The target, a bacterial TIGR02391 family protein: MSAHLDQLAFKFFKLFAQYESTLKENGFFKSDKSGNVFVDWDRFANEIVGKNFKTELGHLAPAAAYILDQPPKKQIIDDGRVVWADVSATDKSVQILFGHICRVRNNLFHGAKFNGTWFDPERSEELLNYSLVVLECFRTKAGVDGY

The starting binder, a 91-residue minibinder: DDPGIDDFFKDDTLAYMKGFSKRDKDLFIEMHKVLDKGLSLILNPKATRKEIEDFKAEMADYLRRAPNARFMGGYRWLFRLILEDLNEKLQ

Computed backbone of the complex, before any changes:
């Protein structure tokens, strides 16, 4: 379980990094006041993938549905403590789908695995697998070539 | 005035760093730069042996300075996997 899940997460990290590099090269970026550059995932989602993303996924649409219906948790400050909180599943738009995928990536940095232990290995595996399905489906539209 | 990353990523990252010392915040930001560079080298088919060896030294220096940072328990496994892929690339 752990070794398999580590490799799955690393595969996700590599594909996500390809997306970020490619999207920035193709003009899907924005910057903050300090000059830091970020990928404009919302614009990519809306302009390149579009609202017909379920049709384009075809029989793979359940992957997107899982992520939209059961989105990854986020960390919040509650009474001075960092806790994991549920995220609303009411918004099913394409930009929110990709926002959830970005949160999956951030959660790997924010304690999804700590000191050799996955916090929730079965849930992490589902989120990673379904995120990879979506990212693999839109690879060509994003301009992400094979690696 | 919002200085930075989009609200989605900024909120999550700010929550995670809540209570970090200034040193740990600085090390966390640097950690992301090191990880991004490692991933970039893995994905670059033109990465040279020298570039990879120089990065491995950079990564080792970072890990030497950050052994007890509060966040490192969540990232050591990623550094290990990056190193493994880079070493395979050198074969």
């Amino acid at each position: 379980m752990s070794a398999h899940l580590d490799q799955l997460a690393f595969k996700f990290f590599k594909l996500f990094a390809q997306y970020e590099s490619t999207l920035k090269e193709n003009g899907f970026f924005k910057s903050d006041k300090s000059g830091n550059v970020f990928v404009d995932w919302d614009r990519f989602a809306n302009e390149i993938v579009g609202k017909n993303f379920k049709t384009e996924l075809g029989h793979l649409a359940p992957a997107a549905a899982y992520i939209l219906d059961q989105p990854p948790k986020k960390q919040i400050i509650d009474d001075g403590r960092v806790v994991w909180a549920d995220v609303s599943a009411t918004d099913k738009s394409v930009q929110i789908l990709f926002g959830h995928i970005c949160r999956v990536r951030n959660n790997l940095f924010h304690g999804a695995k700590f000191n050799g232990t996955w916090f929730d290995p079965e849930r992490s595996e589902e989120l990673l697998n379904y995120s990879l399905v979506v990212l693999e489906c839109f690879r060509t539209k994003a301009g992400v070539d094979g690696y | 005035d919002d200085p930075g990353i989009d609200d989605f990523f900024k909120d999550d990252t700010l929550a995670y760093m809540k209570g970090f010392s200034k040193r740990d915040k600085d090390l966390f930001i640097e950690m992301h730069k090191v990880l991004d560079k490692g991933l970039s080298l893995i994905l670059n088919p033109k990465a040279t042996r020298k570039e990879i060896e120089d990065f491995k030294a950079e990564m080792a220096d970072y890990l030497r300075r950050a052994p007890n940072a509060r966040f490192m328990g969540g990232y050591r496994w990623l550094f290990r996997l990056i190193l493994e892929d880079l070493n395979e690339k050198l074969q």

The site was largely helical, with target F10, F13, A17 and F109 forming a nonpolar surface bordered by charged D6, K14, R103 and R105. The binder also reached a target strand at Q75 to I77 and a target loop from H110 to W118. All structures and binding effects here were predicted by computation, and none was measured in a lab. Each design was built from and compared with the reference, meaning the best design so far.

## Design 1: F8→I

Binder F8, in a loop, rested against target G99 and R103. The variant's predicted binding was indistinguishable from the reference's, so the substitution was not kept. I8 only grazed target R103, while binder I5 picked up target D42 and F98, which may have compensated.

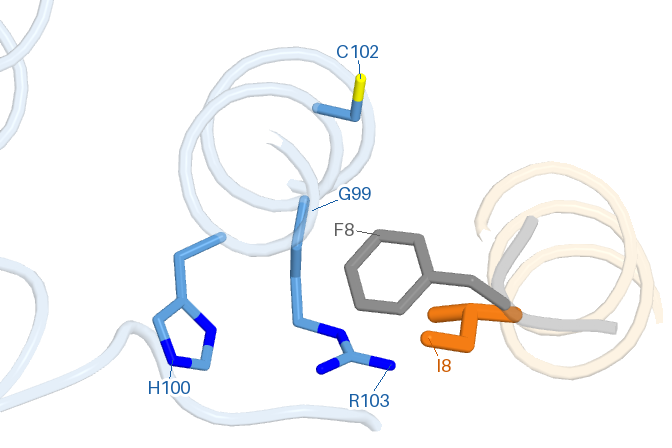
F8→I near target G99 and R103, with the old side chain gray, the new one orange and target residues blue. The close-ups each come from a single predicted structure, whose polar contacts are dashed; the text counts only contacts that most of the models share.

## Design 2: A15→V and D85→L

Binder A15 in helix 1 touched target Q75 and I76, while D85 in helix 4 met target F10 and formed a salt bridge with K14. The modelled interaction lost a great deal of strength. No reliable pose emerged, so crowding at the strand and loss of the salt bridge were only possible causes.

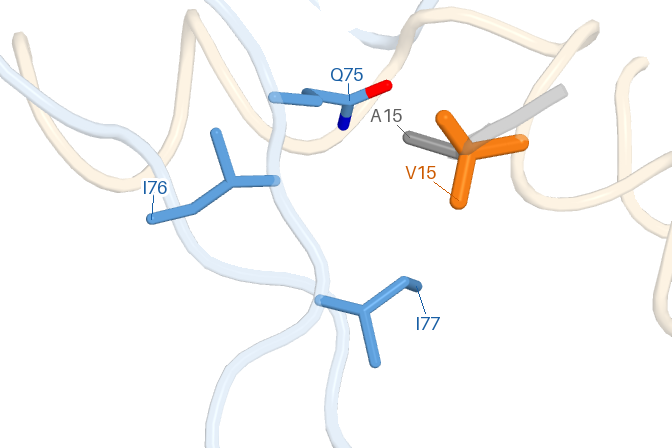
A15→V laid onto the reference's pose, beside target Q75, I76 and I77.

## Design 3: L39→A

Binder L39 in helix 2 lay against target A17. The alanine variant was predicted to underperform the reference. A39 touched target F13, but a lone methyl group probably filled this nonpolar patch less well.

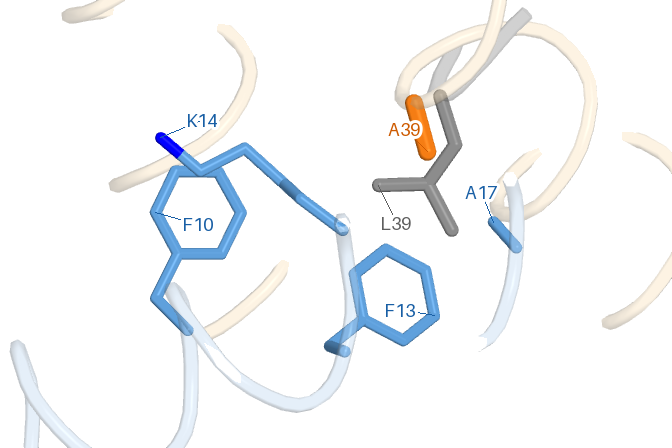
L39→A among target F10, F13, K14 and A17.

## Design 4: I5→V and F9→L

Binder I5 brushed target F38, and F9 in the same loop contacted target C102 and N106. The substitutions left predicted binding intact and were not kept. V5 reached target W41, D42 and C102, and L9 added target R103 to the old contacts, without evident benefit.

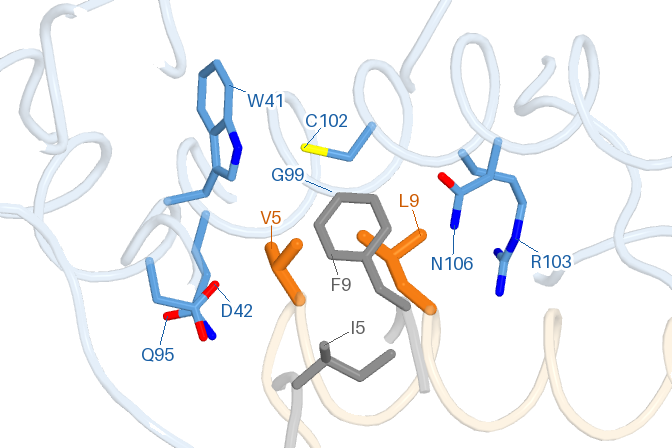
I5→V and F9→L near target W41, D42, C102 and N106, with the old binder laid onto the new pose.

## Design 5: R70→M

Binder R70, in a loop, made only glancing contact with target F114. Against the reference, the variant's computed binding was inferior. M70 was just as peripheral. Binder F8 lost target G99 and binder A15 lost target Q75, but nothing local explained the drop.

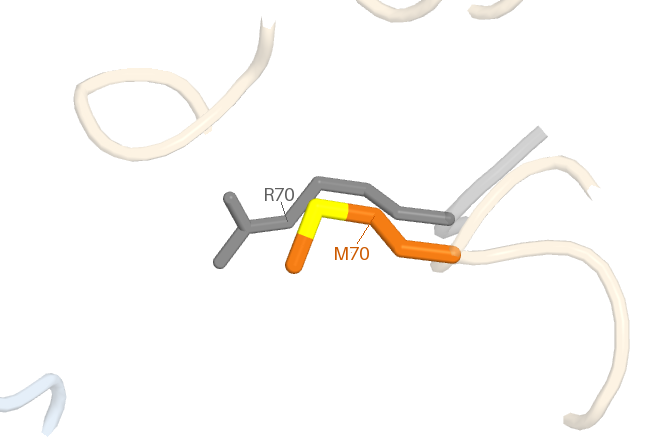
R70→M, with no target residue close enough to be drawn.

## Design 6: K18→I and L43→Y

Binder loop residue K18 leaned on target I77 and V82, and L43 in helix 2 on target A17 and Q18. The predicted interaction weakened. I18 added target G80, while Y43 left target A17 for K14, hydrogen-bonding to its backbone. Tyrosine may have been too bulky there, though neither substitution was tested alone.

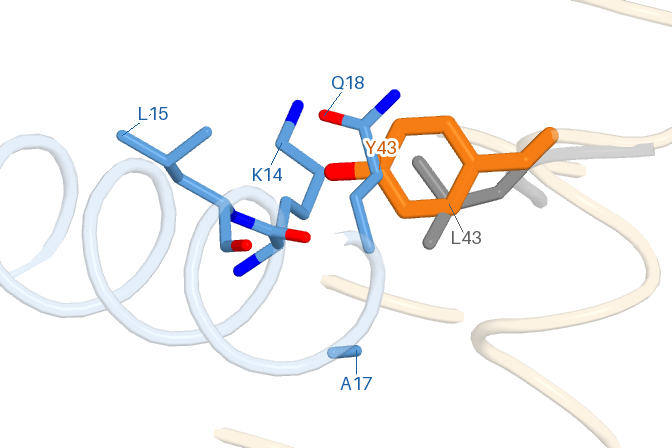
L43→Y beside target K14, A17 and Q18.

## Design 7: D7→P and Y75→H

Binder D7 had no consistent partner, while Y75 in helix 4 sat against target F109 and hydrogen-bonded to its backbone. This binder was predicted to outbind the reference and replaced it. P7 met target F38, and H75 preserved both interactions with target F109. Proline may have steadied its loop, but the credit belonged to the pair.

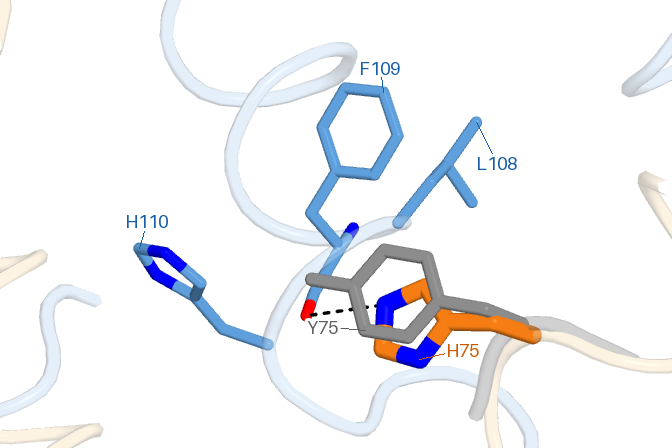
Y75→H beside target L108, F109 and H110.

## Design 8: D2→S, D6→M and D12→L

Binder D2 grazed target D32, binder D6 touched target F38, and binder D12 contacted target K74 and paired with R103. Replacing all three left expected binding intact, and the reference stayed. The pose shifted, bringing binder F9, L12 and T13 onto target H110, which perhaps offset the lost salt bridge.

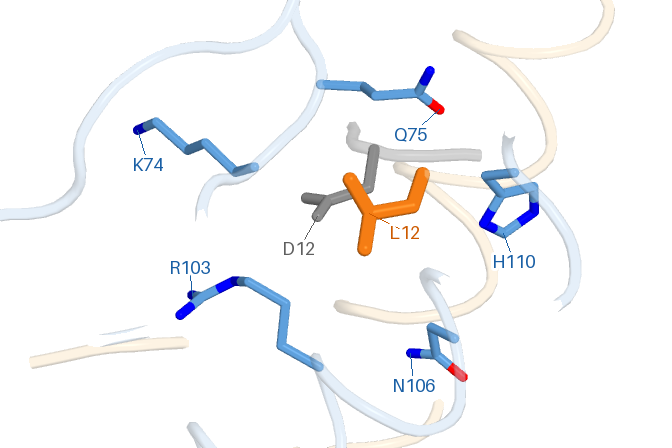
D12→L near target K74, R103 and H110.

## Design 9: F9→R, A15→L and L39→F

Binder F9 contacted target C102, R103 and N106; A15 lay along target Q75 to I77; and L39 met target F10 and A17. Predicted binding could not be told apart from that of the reference, which stayed. F39 added target F13 and K14, while R9 came near the like charge of target R105, so gains and losses may have cancelled. L15 still reached the strand.

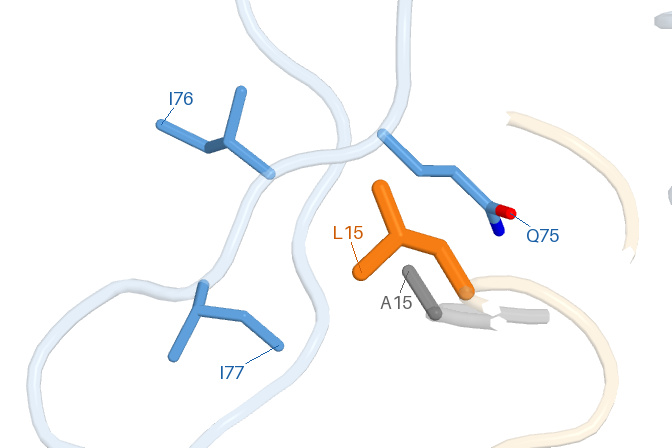
A15→L against target Q75, I76 and I77.

## Design 10: R70→F

Binder R70 skimmed target F114. With phenylalanine, the modelled interaction kept its strength, and the substitution was not adopted. F70 settled against target F114 to no advantage, and why it was tolerated when methionine was not remained unclear.

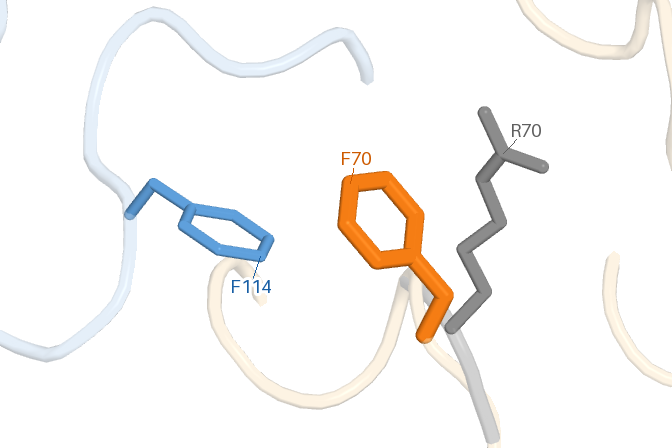
R70→F beside target F114.

## Design 11: K18→E and D85→K

Binder K18 touched target I77 and V82, and D85 paired with target K14 beside F10. The variant underperformed the reference in the prediction. E18 retained only target I77, and K85 retained target F10 without the salt bridge. Both designs that removed this bridge fared worse, suggesting that it mattered, although each carried a second substitution.

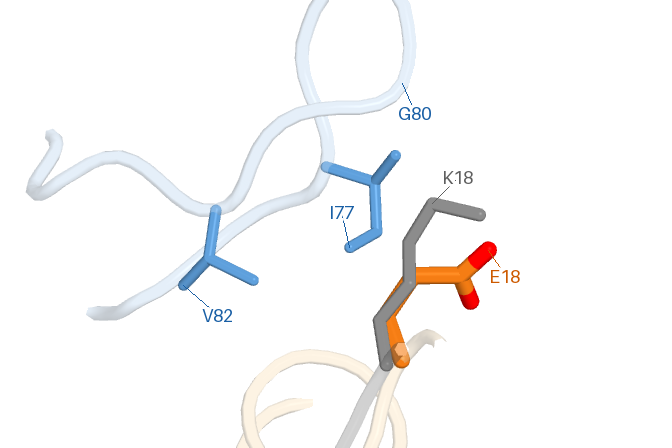
K18→E near target I77, G80 and V82.

## Design 12: L81→V

Binder L81 in helix 4 spanned target D6 and F10. Introducing valine lowered predicted binding. V81 reached only target F10, so its shorter side chain was the likely cause, perhaps along with the poorer helix propensity of a β-branched residue.

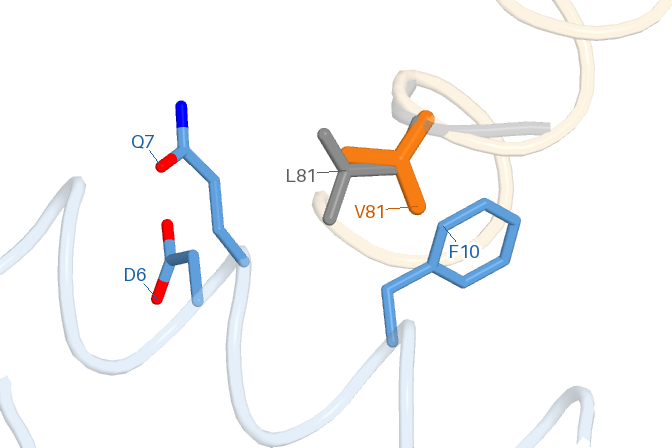
L81→V beside target D6, Q7 and F10.

## Design 13: H32→L

Binder H32 in helix 2 bordered target F109. The variant's computed binding was level with the reference's, and histidine stayed. L32 held the same contact, while binder D36 lost its salt bridge to target R105. A more nonpolar contact may have balanced that loss.

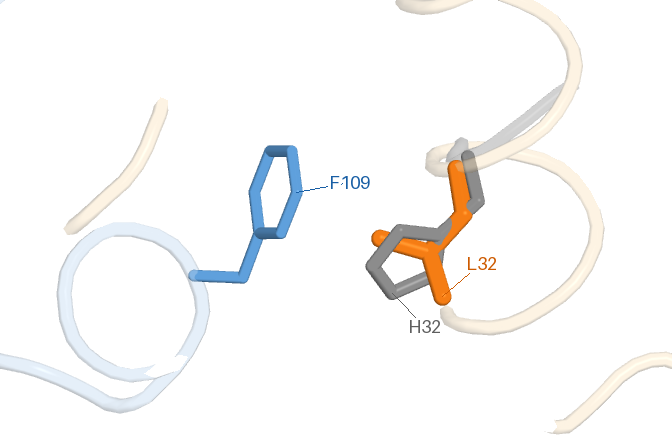
H32→L against target F109.

## Design 14: F8→R

In the reference, binder F8 rested on target G99. The interaction was predicted to gain strength with arginine, and this design became the reference. R8 lay against target W41 and C102, while binder T13 gained target H110 and binder W77 gained target F13. R8 formed no salt bridge, so its advantage probably came from a reach that phenylalanine and isoleucine lacked.

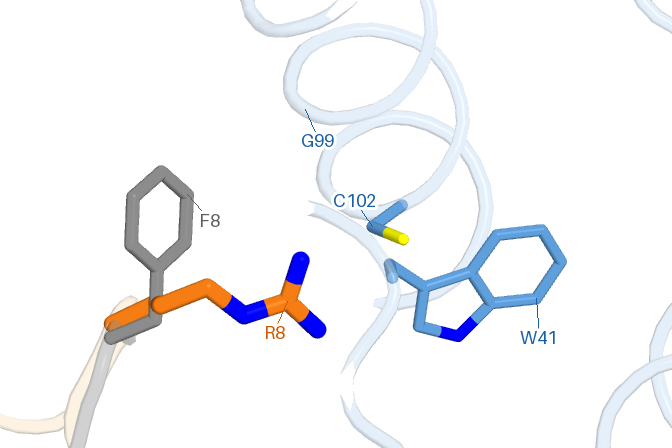
F8→R near target W41, G99 and C102.

## Design 15: L35→V, H75→N and W77→Y

Binder L35 and H75 flanked target F109, while W77 in helix 4 contacted target D6, A9, F13, K113 and W118. The variant outbound the reference in the prediction, and all three substitutions were carried forward.

V35 and N75 stayed on target F109, with N75 preserving the hydrogen bond to its backbone, and Y77 gave up only target F13. Binder F28 gained target H110, and the backbone hydrogen bond from binder G73 moved from target N115 to G116. The smaller side chains may together have let the helices seat better.

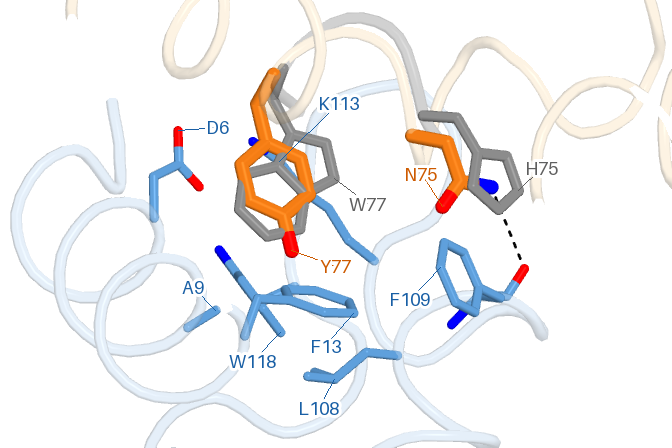
W77→Y and H75→N among target D6, A9, F109, K113 and W118.

## Design 16: K18→I, M31→I and L78→W

Binder K18 touched target I77, M31 in helix 2 touched target F109, and L78 in helix 4 met target F13 and F109. Together the substitutions reduced expected binding. W78 reached target A9, L108 and W118, but binder R8 traded target W41 and C102 for a salt bridge with D42, and binder L43 lost target A17. The large indole may have disturbed the wider fit, though its effect was not isolated.

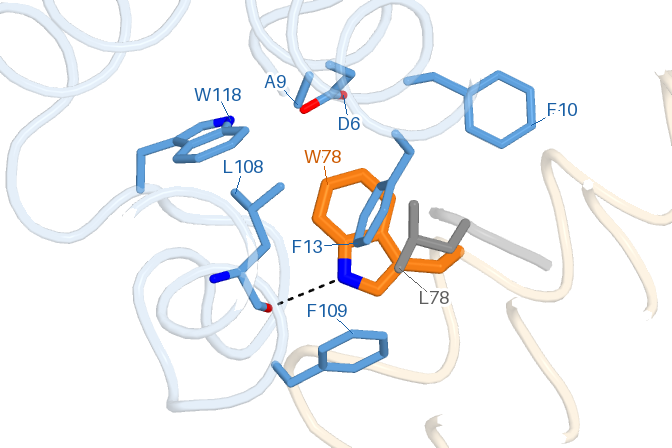
L78→W among target A9, F13, L108 and W118.

## Design 17: D11→Y

Binder D11 in helix 1 scarcely reached target Q75. Predicted binding was indistinguishable from the reference's, so aspartate stayed. Y11 was equally marginal, probably lying too far out to matter.

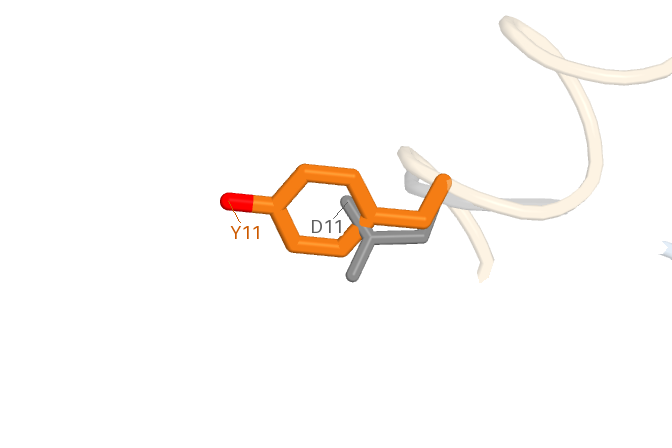
D11→Y, with no target residue near enough to be shown.

## Design 18: K18→H

Binder K18 lay against target I77. The modelled interaction held its strength, and the reference was unchanged. H18 made the same contact, suggesting that lysine's full positive charge was not needed.

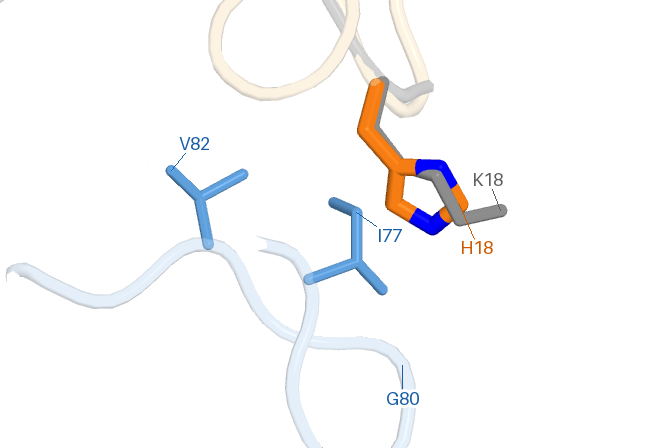
K18→H near target I77, G80 and V82.

## Design 19: G74→Q

Binder G74 in helix 4 lightly touched target K113, F114 and N115. The variant was predicted to match the reference and was not kept. Q74 contacted target G111 and K113 and hydrogen-bonded to the G111 backbone, but binder Y77 lost target W118, possibly cancelling the gain.

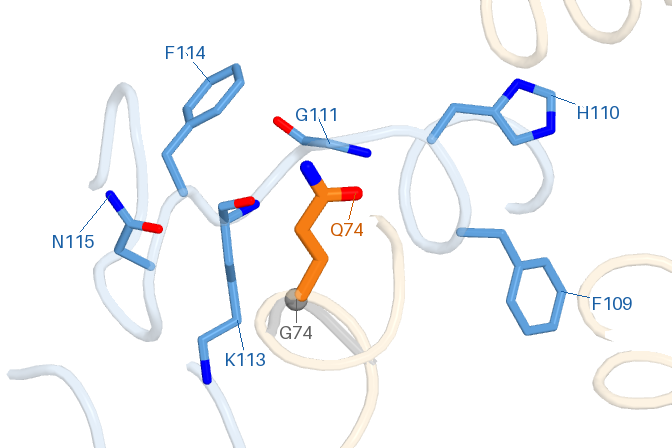
G74→Q beside target G111, K113, F114 and N115.

## The best design and what the predictions favored

Design 15 was the best overall: DDPGIDPRFKDDTLAYMKGFSKRDKDLFIEMHKVVDKGLSLILNPKATRKEIEDFKAEMADYLRRAPNARFMGGNRYLFRLILEDLNEKLQ

It carried D7→P, F8→R, L35→V, Y75→N (by way of histidine) and W77→Y. Its predicted binding was far better than the starting binder's, and its interface was modelled with confidence.

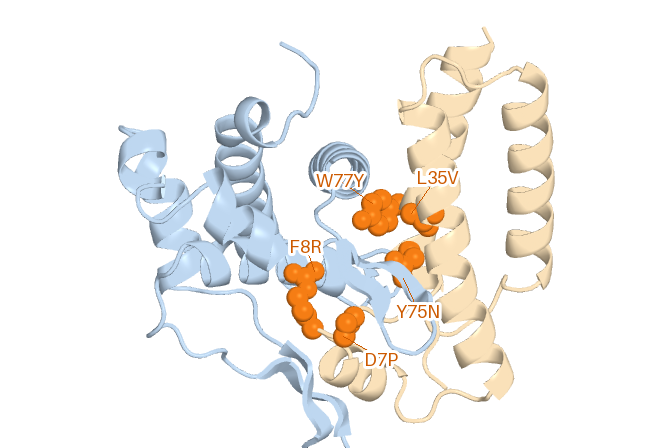
The final complex, with the target pale blue, the binder pale orange and side chains that differ from the start as orange spheres.

The predictions favored a nonpolar core of binder L39, L43, L78, L81 and I82 over target F10, F13 and A17, with binder F28, M31, H32 and V35 around target F109. They also favored a hydrogen-bond donor at binder position 75 for that residue's backbone, and an aromatic ring at 77. Binder V35, N75 and Y77 were supported only as a group. In the binder's N-terminal loop, a long arginine at 8 helped by itself, and proline at 7 was part of a favorable pair.

Around the rim, binder D12, D36, R80 and D85 paired with target R103, R105, D6 and K14 respectively, and the case for keeping an acid was strongest at 85. The predictions argued against shortening binder L39 or L81 and against methionine at 70. Less certainly, they disfavored large aromatics at 43 and 78. Extra contacts at binder positions 70 and 74 brought no predicted gain.